# Designing a minibinder against ElaA

The target is the ElaA protein from Halolactibacillus.

Target sequence: MSWHVKTFQDLSPHKWYEIAKLRSDVFIVEQTSAYHEFDDLDQQSLHLYYEDEGKVVSYCRIIPEGYVYSEATISRVIVKKSHRKTGLGKQLLKRAVEVASEADTKSIQIQAEQYLTEFYQGFGFEVISEPYLDCDIYHVDMIRRRKDVSSQTI

Starting minibinder: NLDEEIDEEATPAQKRYIRRAVDHALEFLDADEETALKIAAEAGFSPKQQELFLAYFRREEREMEEEEQR

Here is the predicted structure of the unmutated complex.
Amino acid sequence: MSWHVKTFQDLSPHKWYEIAKLRSDVFIVEQTSAYHEFDDLDQQSLHLYYEDEGKVVSYCRIIPEGYVYSEATISRVIVKKSHRKTGLGKQLLKRAVEVASEADTKSIQIQAEQYLTEFYQGFGFEVISEPYLDCDIYHVDMIRRRKDVSSQTI
Amino acid sequence: NLDEEIDEEATPAQKRYIRRAVDHALEFLDADEETALKIAAEAGFSPKQQELFLAYFRREEREMEEEEQR
């Protein structure tokens, strides 16, 4: 079992094909939607994934500062059905935050389904908007702020 | 046939987001049924959409239990 963090350029063609197929299977085929899953952000992103027996079983994309928000962001979050209720989803987000925050020197902003608010709060995210409908589901904007001082307390 | 009844109650886009909420409940929240109902209410689903969500949730739980018992 192993975690991997790769730039787009460091992905082998075979690994990229596997990731792209996994994302297509989840976000296009399973969800029966036709939209542009590939949005030209992958080339500028870090690709975080977990392998089990050589296969990608969890994945997300980390988009650097300045592309979607001033802050870094996380998208395309996947845990394969075979690995549900194993804690892998929490591990994926913990690792994604560690990578995206770069030792707490960078903030992270996300658009979150409202029902995931408590989940993200467990990783240090805080709500920065009122709830709003997006595609018939309530969402909030959330930010995890970088740390400015090592002695700061709440 | 269950899928046909569910299809008649929601648009394709609504079904997509309902299935996605089920996946999040199971993948990230380790939800039981009580937690799943809270999730549906916080997602802004109508009562009929909550029925659809719960039907999908129970089906996925059964499939997971069957796989674990193999």
């Amino acid at each position: 079992m192993s975690w991997h963090v790769k730039t787009f350029q460091d992905l082998s063609p075979h690994k990229w094909y596997e990731i792209a197929k996994l994302r297509s299977d989840v976000f296009i085929v399973e969800q029966t939607s036709a939209y542009h899953e590939f949005d030209d952000l992958d080339q500028q992103s870090l690709h975080l994934y977990y392998e089990d027996e050589g296969k990608v079983v969890s994945y997300c994309r980390i988009i650097p500062e300045g592309y979607v928000y001033s802050e870094a962001t996380i998208s395309r979050v996947i845990v394969k059905k075979s690995h549900r209720k194993t804690g892998l989803g929490k591990q994926l987000l913990k690792r994604a935050v560690e990578v995206a925050s770069e030792a707490d020197t960078k903030s992270i902003q996300i658009q979150a389904e409202q029902y995931l608010t408590e989940f993200y709060q467990g990783f240090g995210f805080e709500v920065i908007s009122e709830p709003y409908l997006d595609c018939d589901i309530y969402h909030v904007d959330m930010i995890r702020r970088r740390k400015d001082v090592s002695s700061q307390t709440i | 046939n269950l899928d046909e009844e569910i299809d008649e109650e929601a648009t394709p886009a609504q079904k997509r987001y309902i299935r996605r909420a089920v996946d999040h409940a199971l993948e990230f929240l380790d939800a039981d049924e009580e937690t799943a109902l809270k999730i549906a209410a916080e997602a802004g689903f109508s009562p009929k959409q909550q029925e659809l969500f719960l039907a999908y949730f129970r089906r996925e739980e059964r499939e997971m239990e069957e796989e674990e018992q193999r």

All structures here are models, and every effect on binding is a prediction drawn from them, not a measurement.

## Helix 2 and its neighbors

What happens when the binder takes A31R in the loop after helix 2, E42N in helix 3 and E60M in helix 4? The variant ranks far worse than the start, and the model cannot place it reliably. Originally, A31's backbone hydrogen-bonds to target K85, E42 lies against target Y115, and E60 forms salt bridges with target K81 and R84. Adding positive charge and removing negative charge near that basic loop may be the trouble, though no mutation is tested alone.

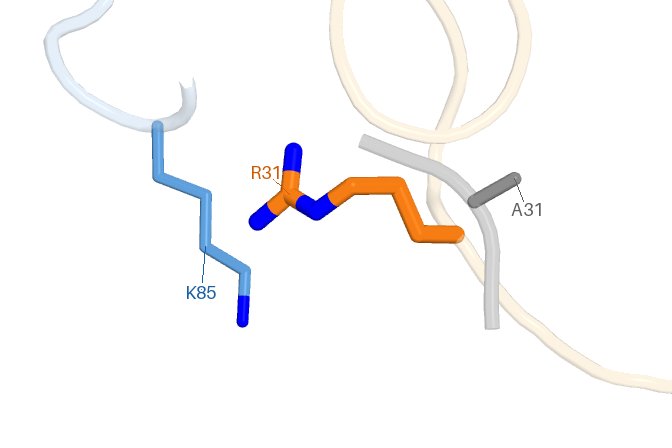
A31R beside target K85, with the old side chain in gray, the new one in orange and target residues in blue. In every panel, a dashed line is a polar contact in that particular model; a bond that most other predictions lack is treated as absent in the text.

How does H24F, in helix 2, fare on its own? It ranks worse. Histidine hydrogen-bonds to target Y115 and rests against both Y115 and L116, while phenylalanine keeps only L116. The larger, nonpolar ring seems a poorer fit beside the tyrosine.

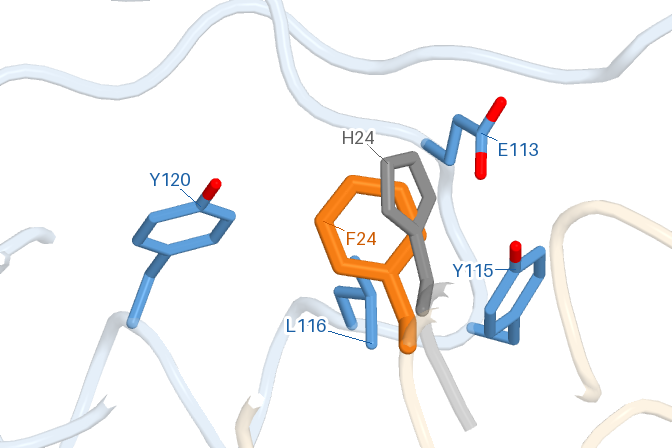
H24F with target E113, Y115, L116 and Y120.

What about shortening two side chains, with R20A in helix 2 and E42D in helix 3? The ranking hardly moves, so neither is kept. R20's salt bridge to target E113 and contact with Q31 give way to an alanine that just grazes Y115, and D42 has no lasting partner. New contacts, from binder A13 to target D136 and binder Y17 to target Y115, may offset the losses.

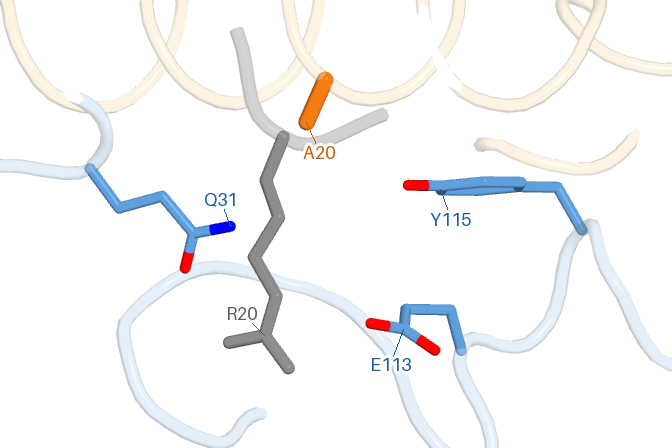
R20A with target Q31, E113 and Y115.

Does F28L, at the end of helix 2, make a difference? It ranks better and becomes the best design so far. Phenylalanine touches target V77, G89 and F119, whereas leucine retains just F119. The contacts alone don't explain the gain, though a smaller hydrophobic side chain may settle more easily into this greasy patch.

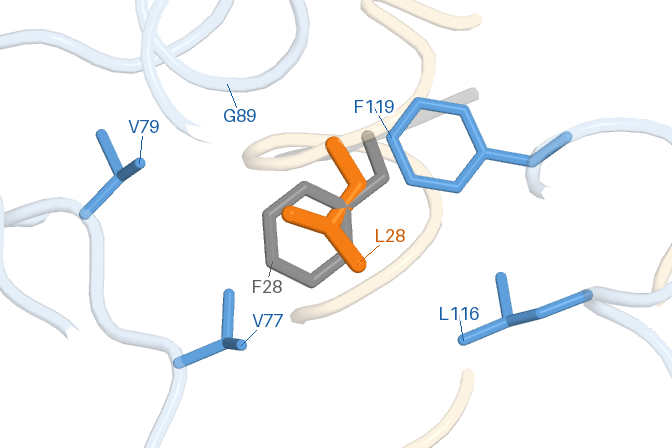
F28L with target V77, V79, G89, L116 and F119.

## Along the target's V79 to K85 stretch

Where do R16K and E27Q in helix 2, plus E68R in helix 4, take the design? This variant ranks better, and all three carry forward with L28. Q27 keeps the glutamate's contacts with target V79 and R84, adds I78, and hydrogen-bonds to V79's backbone, plausibly because an amide can donate where a carboxylate cannot. R68 bonds to the backbone of target S82 and R84, where E68 had no stable partner. K16 shifts from target Q31 and T32 to S33. The credit could lie with any of them.

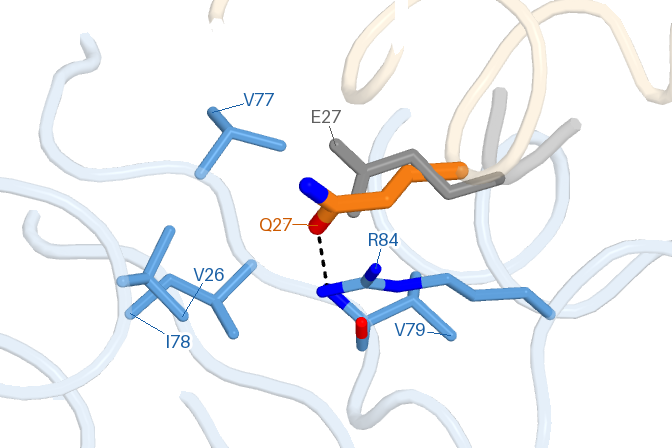
E27Q with target V26, V77, I78, V79 and R84.

## Around target Y115 and S82

Does I39M matter in helix 3? The result is essentially a tie, and isoleucine stays. Both side chains lean on target Y115, suggesting that this spot accepts more than one hydrophobic shape.

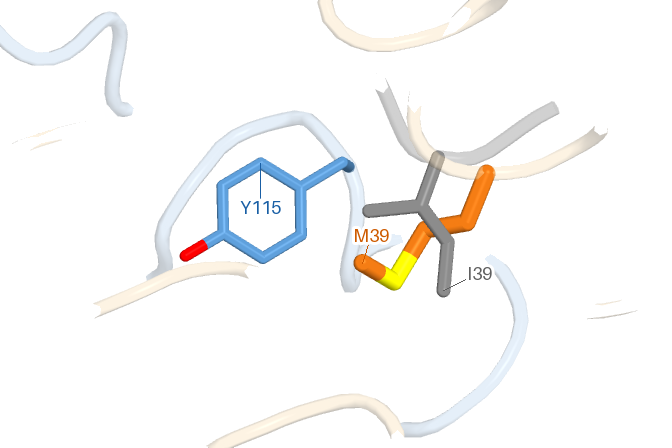
I39M beside target Y115.

How do A21R in helix 2 and E67A in helix 4 do together? They rank worse than the best design so far. Position 21 still meets target Y115, and position 67 still meets target S82. Elsewhere, binder K16, Y17 and A43 lose contact with target S33, C135 and Y115, respectively. A bulky arginine may be nudging its neighbors away, but losing a negative charge near the target's basic loop could also count.

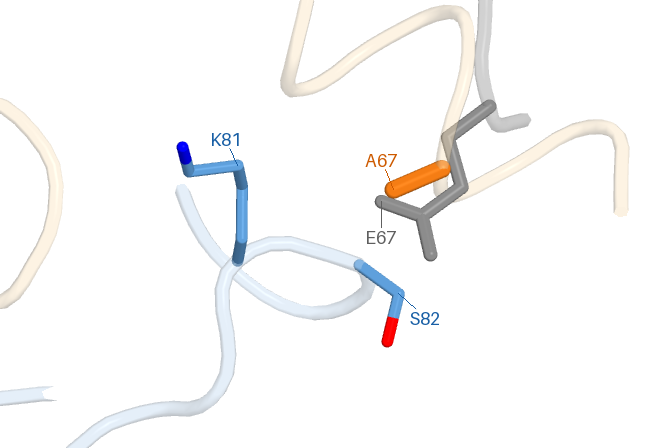
E67A with target K81 and S82.

## The turn out of helix 2

What if the loop after helix 2 takes L29K and D30I? The variant ranks far worse, with no dependable bound arrangement. In the best design so far, L29 nestles against target L116 and F119, while D30 touches target K85 and hydrogen-bonds to G87's backbone. The pair puts a charge in a hydrophobic spot and a hydrocarbon in a polar one, and either could be costly.

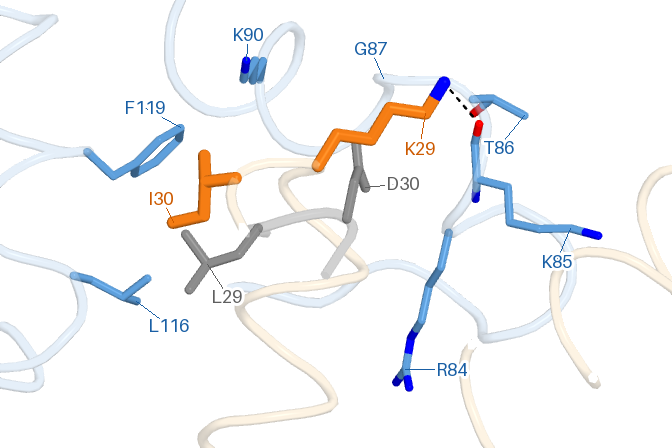
L29K and D30I with target R84, K85, T86, G87, K90, L116 and F119.

And L26P in helix 2, paired with E67R in helix 4? Again the design ranks far worse, and its position on the target is uncertain. L26 normally lies against target R84 and K85, with a backbone-to-backbone hydrogen bond to K85, and E67 touches target S82. Proline probably distorts the helix that presents this backbone, while arginine brings positive charge toward an already basic loop.

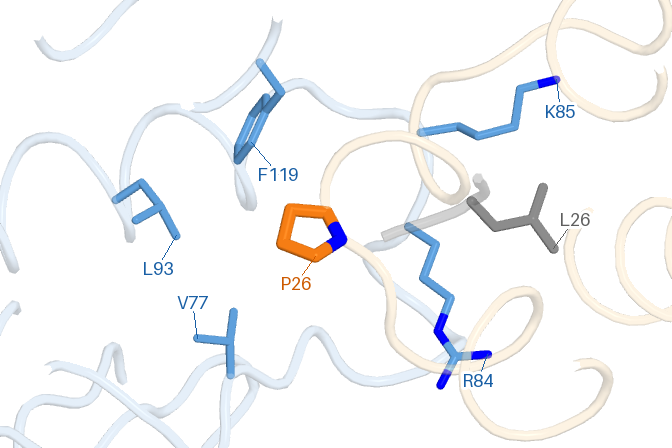
L26P, with the variant laid onto the earlier design's pose, and target V77, R84, K85, L93 and F119.

## The middle of helix 2 and the loop beyond

What comes of D23S, H24M and Q27M, all in helix 2? They leave the ranking about level and are not adopted. S23 gives up a salt bridge to target R84, but replaces a like-charge encounter with target E30 with a hydrogen bond. M24 holds only target L116, losing E113 and Y115. M27 still touches target I78, V79 and R84, without the backbone bond. Gains and losses may cancel, helped by binder L28 reaching target V77 and G89.

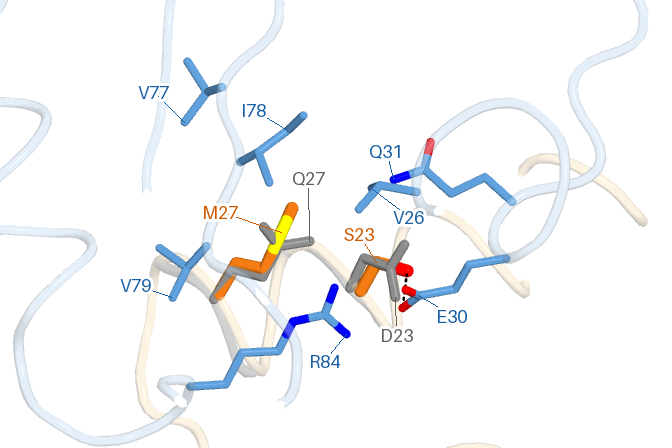
Q27M and D23S with target V26, E30, Q31, V77, I78, V79 and R84.

How does the binder respond to D30E in the loop and E63K in helix 4? It ranks worse. The new glutamate keeps its contacts with target K85 and G87 and adds a hydrogen bond to T86's backbone. However, K63 turns a salt bridge with target K81 into a meeting of positive charges, and binder L26 lets go of target R84 and K85. The charge reversal is a likely contributor, though it is not isolated.

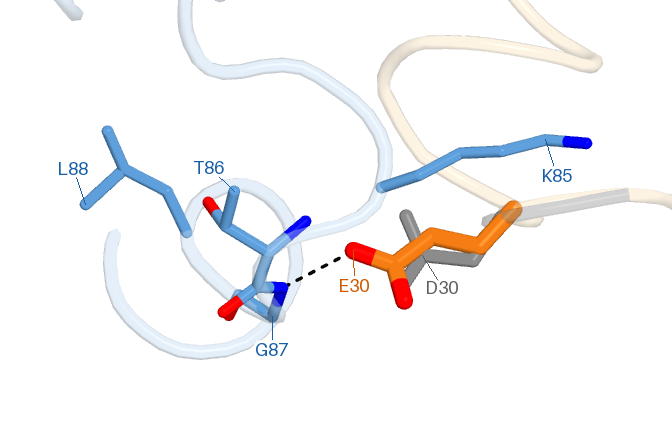
D30E with target K85, T86, G87 and L88.

What is the effect of D23L in helix 2 with L29T in the loop? This pair also ranks worse. L23 sits against target E30 and Q31, without aspartate's hydrogen bond to Q31 or salt bridge to R84. T29 reaches target F119 but no longer L116. The earlier serine variant also lost that salt bridge and held level, so a greasy residue among polar partners, or thinner hydrophobic cover at 29, seems the likelier cause.

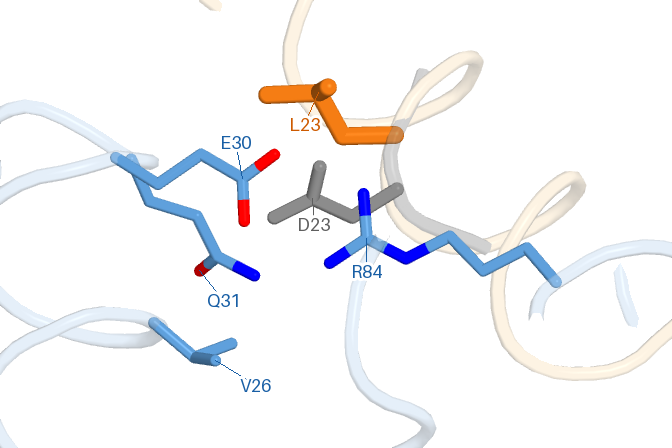
D23L with target V26, E30, Q31 and R84.

What about D23H in helix 2, alongside the loop mutations A31L and F45Y? The combination ranks far worse. Position 31 keeps its backbone bond to target K85, and position 45 stays against target I137. H23, though, touches only target E30, while binder H24 loses target Y115 and binder L26 loses target R84. The added bulk may shift helix 2, but which mutation is responsible is unclear.

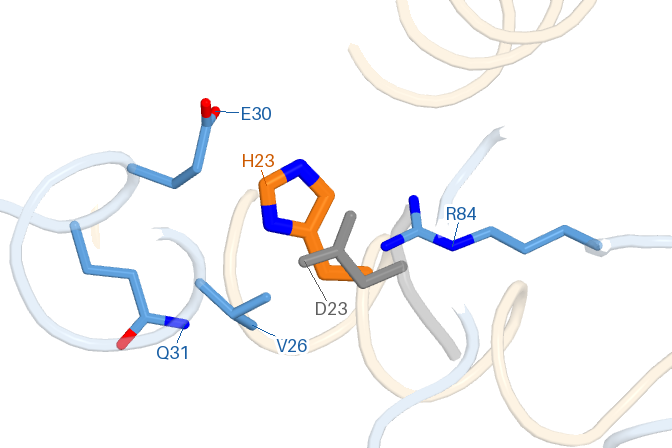
D23H with target V26, E30, Q31 and R84.

Where do Q27S in helix 2 and L29H in the loop land? They rank worse than the best design so far. Serine stays near target V79 and R84 but misses I78 and the bond to V79's backbone, presumably because it is too short. Histidine, like threonine before it, keeps target F119 and loses L116, which fits a preference for leucine at 29.

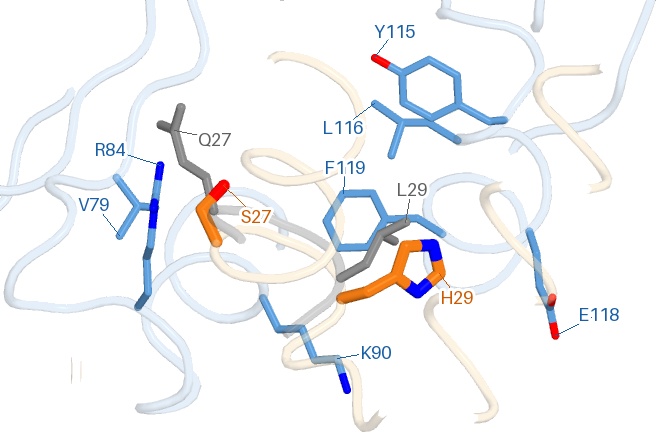
Q27S and L29H with target V79, R84, K90, Y115, L116, E118 and F119.

## Target Y115 and the D136 loop

What follows from two conservative mutations, Y17F in helix 2 and I39L in helix 3? The variant ranks far better and takes over as the best design so far. Y17 lay against target C135 and I137, but F17 meets Y115, which L39 also touches, as isoleucine did. Binder A13 now contacts target D136, binder K16 forms a salt bridge with that aspartate, and binder R20 hydrogen-bonds to target S33. Dropping the hydroxyl may let the ring join a hydrophobic cluster around Y115 and reseat the helix, although leucine's share cannot be separated.

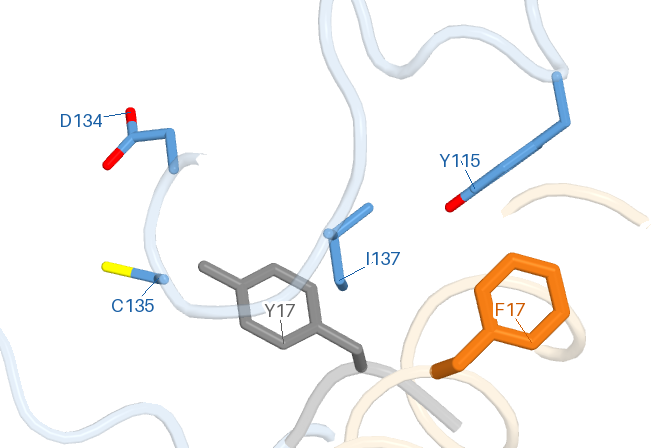
Y17F with target Y115, D134, C135 and I137.

How does this design take H24N, in helix 2? It ranks far worse. Asparagine hydrogen-bonds to target E113 and Y115 and still touches L116, but lacks histidine's snug fit against the first two. Binder K16's salt bridge to target D136 and binder R20's bond to target S33 also disappear. Hydrogen bonding alone is evidently not enough, and histidine's shape probably matters too.

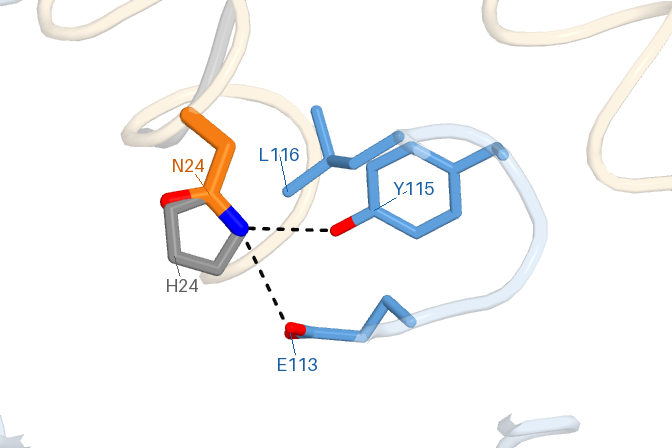
H24N with target E113, Y115 and L116.

## Helix 4 and target K81

What does E63P do within helix 4? This variant ranks far worse as well. The salt bridge to target K81 vanishes, and proline finds no consistent partner. Farther away, binder A13 and K16 lose target D136, and binder F17 leaves target Y115 for I137. Besides removing a charge, proline probably bends the helix and alters how the whole binder sits.

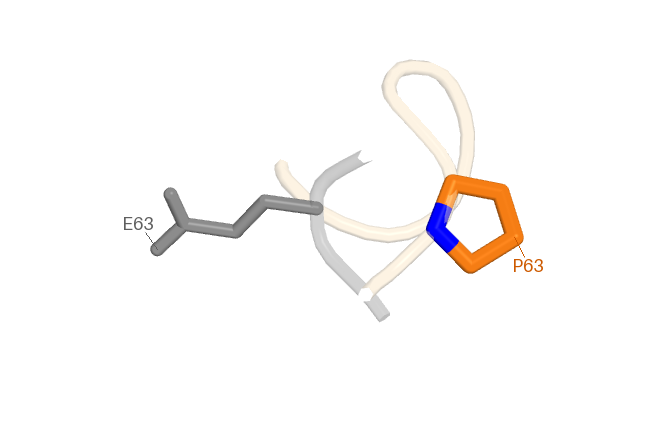
E63P, with the old binder laid onto the new pose and no target residue close enough to draw.

## What ElaA wants from a binder

The best design overall carries R16K, Y17F, E27Q, F28L, I39L and E68R. It ranks far better than the start, and its interface is predicted with confidence.

Final sequence: NLDEEIDEEATPAQKKFIRRAVDHALQLLDADEETALKLAAEAGFSPKQQELFLAYFRREEREMEEERQR

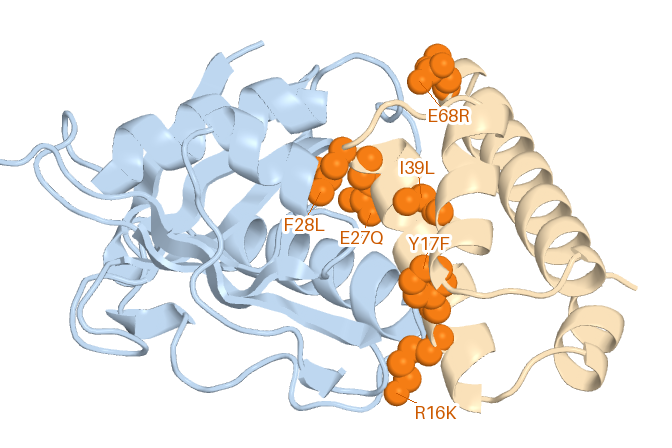
The whole final complex, with the target in pale blue, the binder in pale orange and side chains that differ from the start as orange spheres.

The predictions favor hydrophobic cover for target Y115, L116 and F119. Binder F17, A21 and L39 gather around the tyrosine, while L28 and L29 meet the other two. Leucine beats phenylalanine at 28, and histidine at 24 outranks both phenylalanine and asparagine.

Polar side chains handle the edges. Binder K16 and R20 pair with target D136 and E113, although a variant without R20 held level. Binder Q27 and R68 bond to target backbone at V79, S82 and R84, and binder L26 and A31 use their own backbones to hold target K85. The target's basic K81, R84 and K85 appear to suit acidic partners, supplied by binder D23, E60, E61 and E63.

The models argue against proline in the contacting helices and positive charge facing target K81. On evidence from combined mutations only, they also disfavor polar replacements for binder L29 and bulky side chains at binder positions 21 and 23.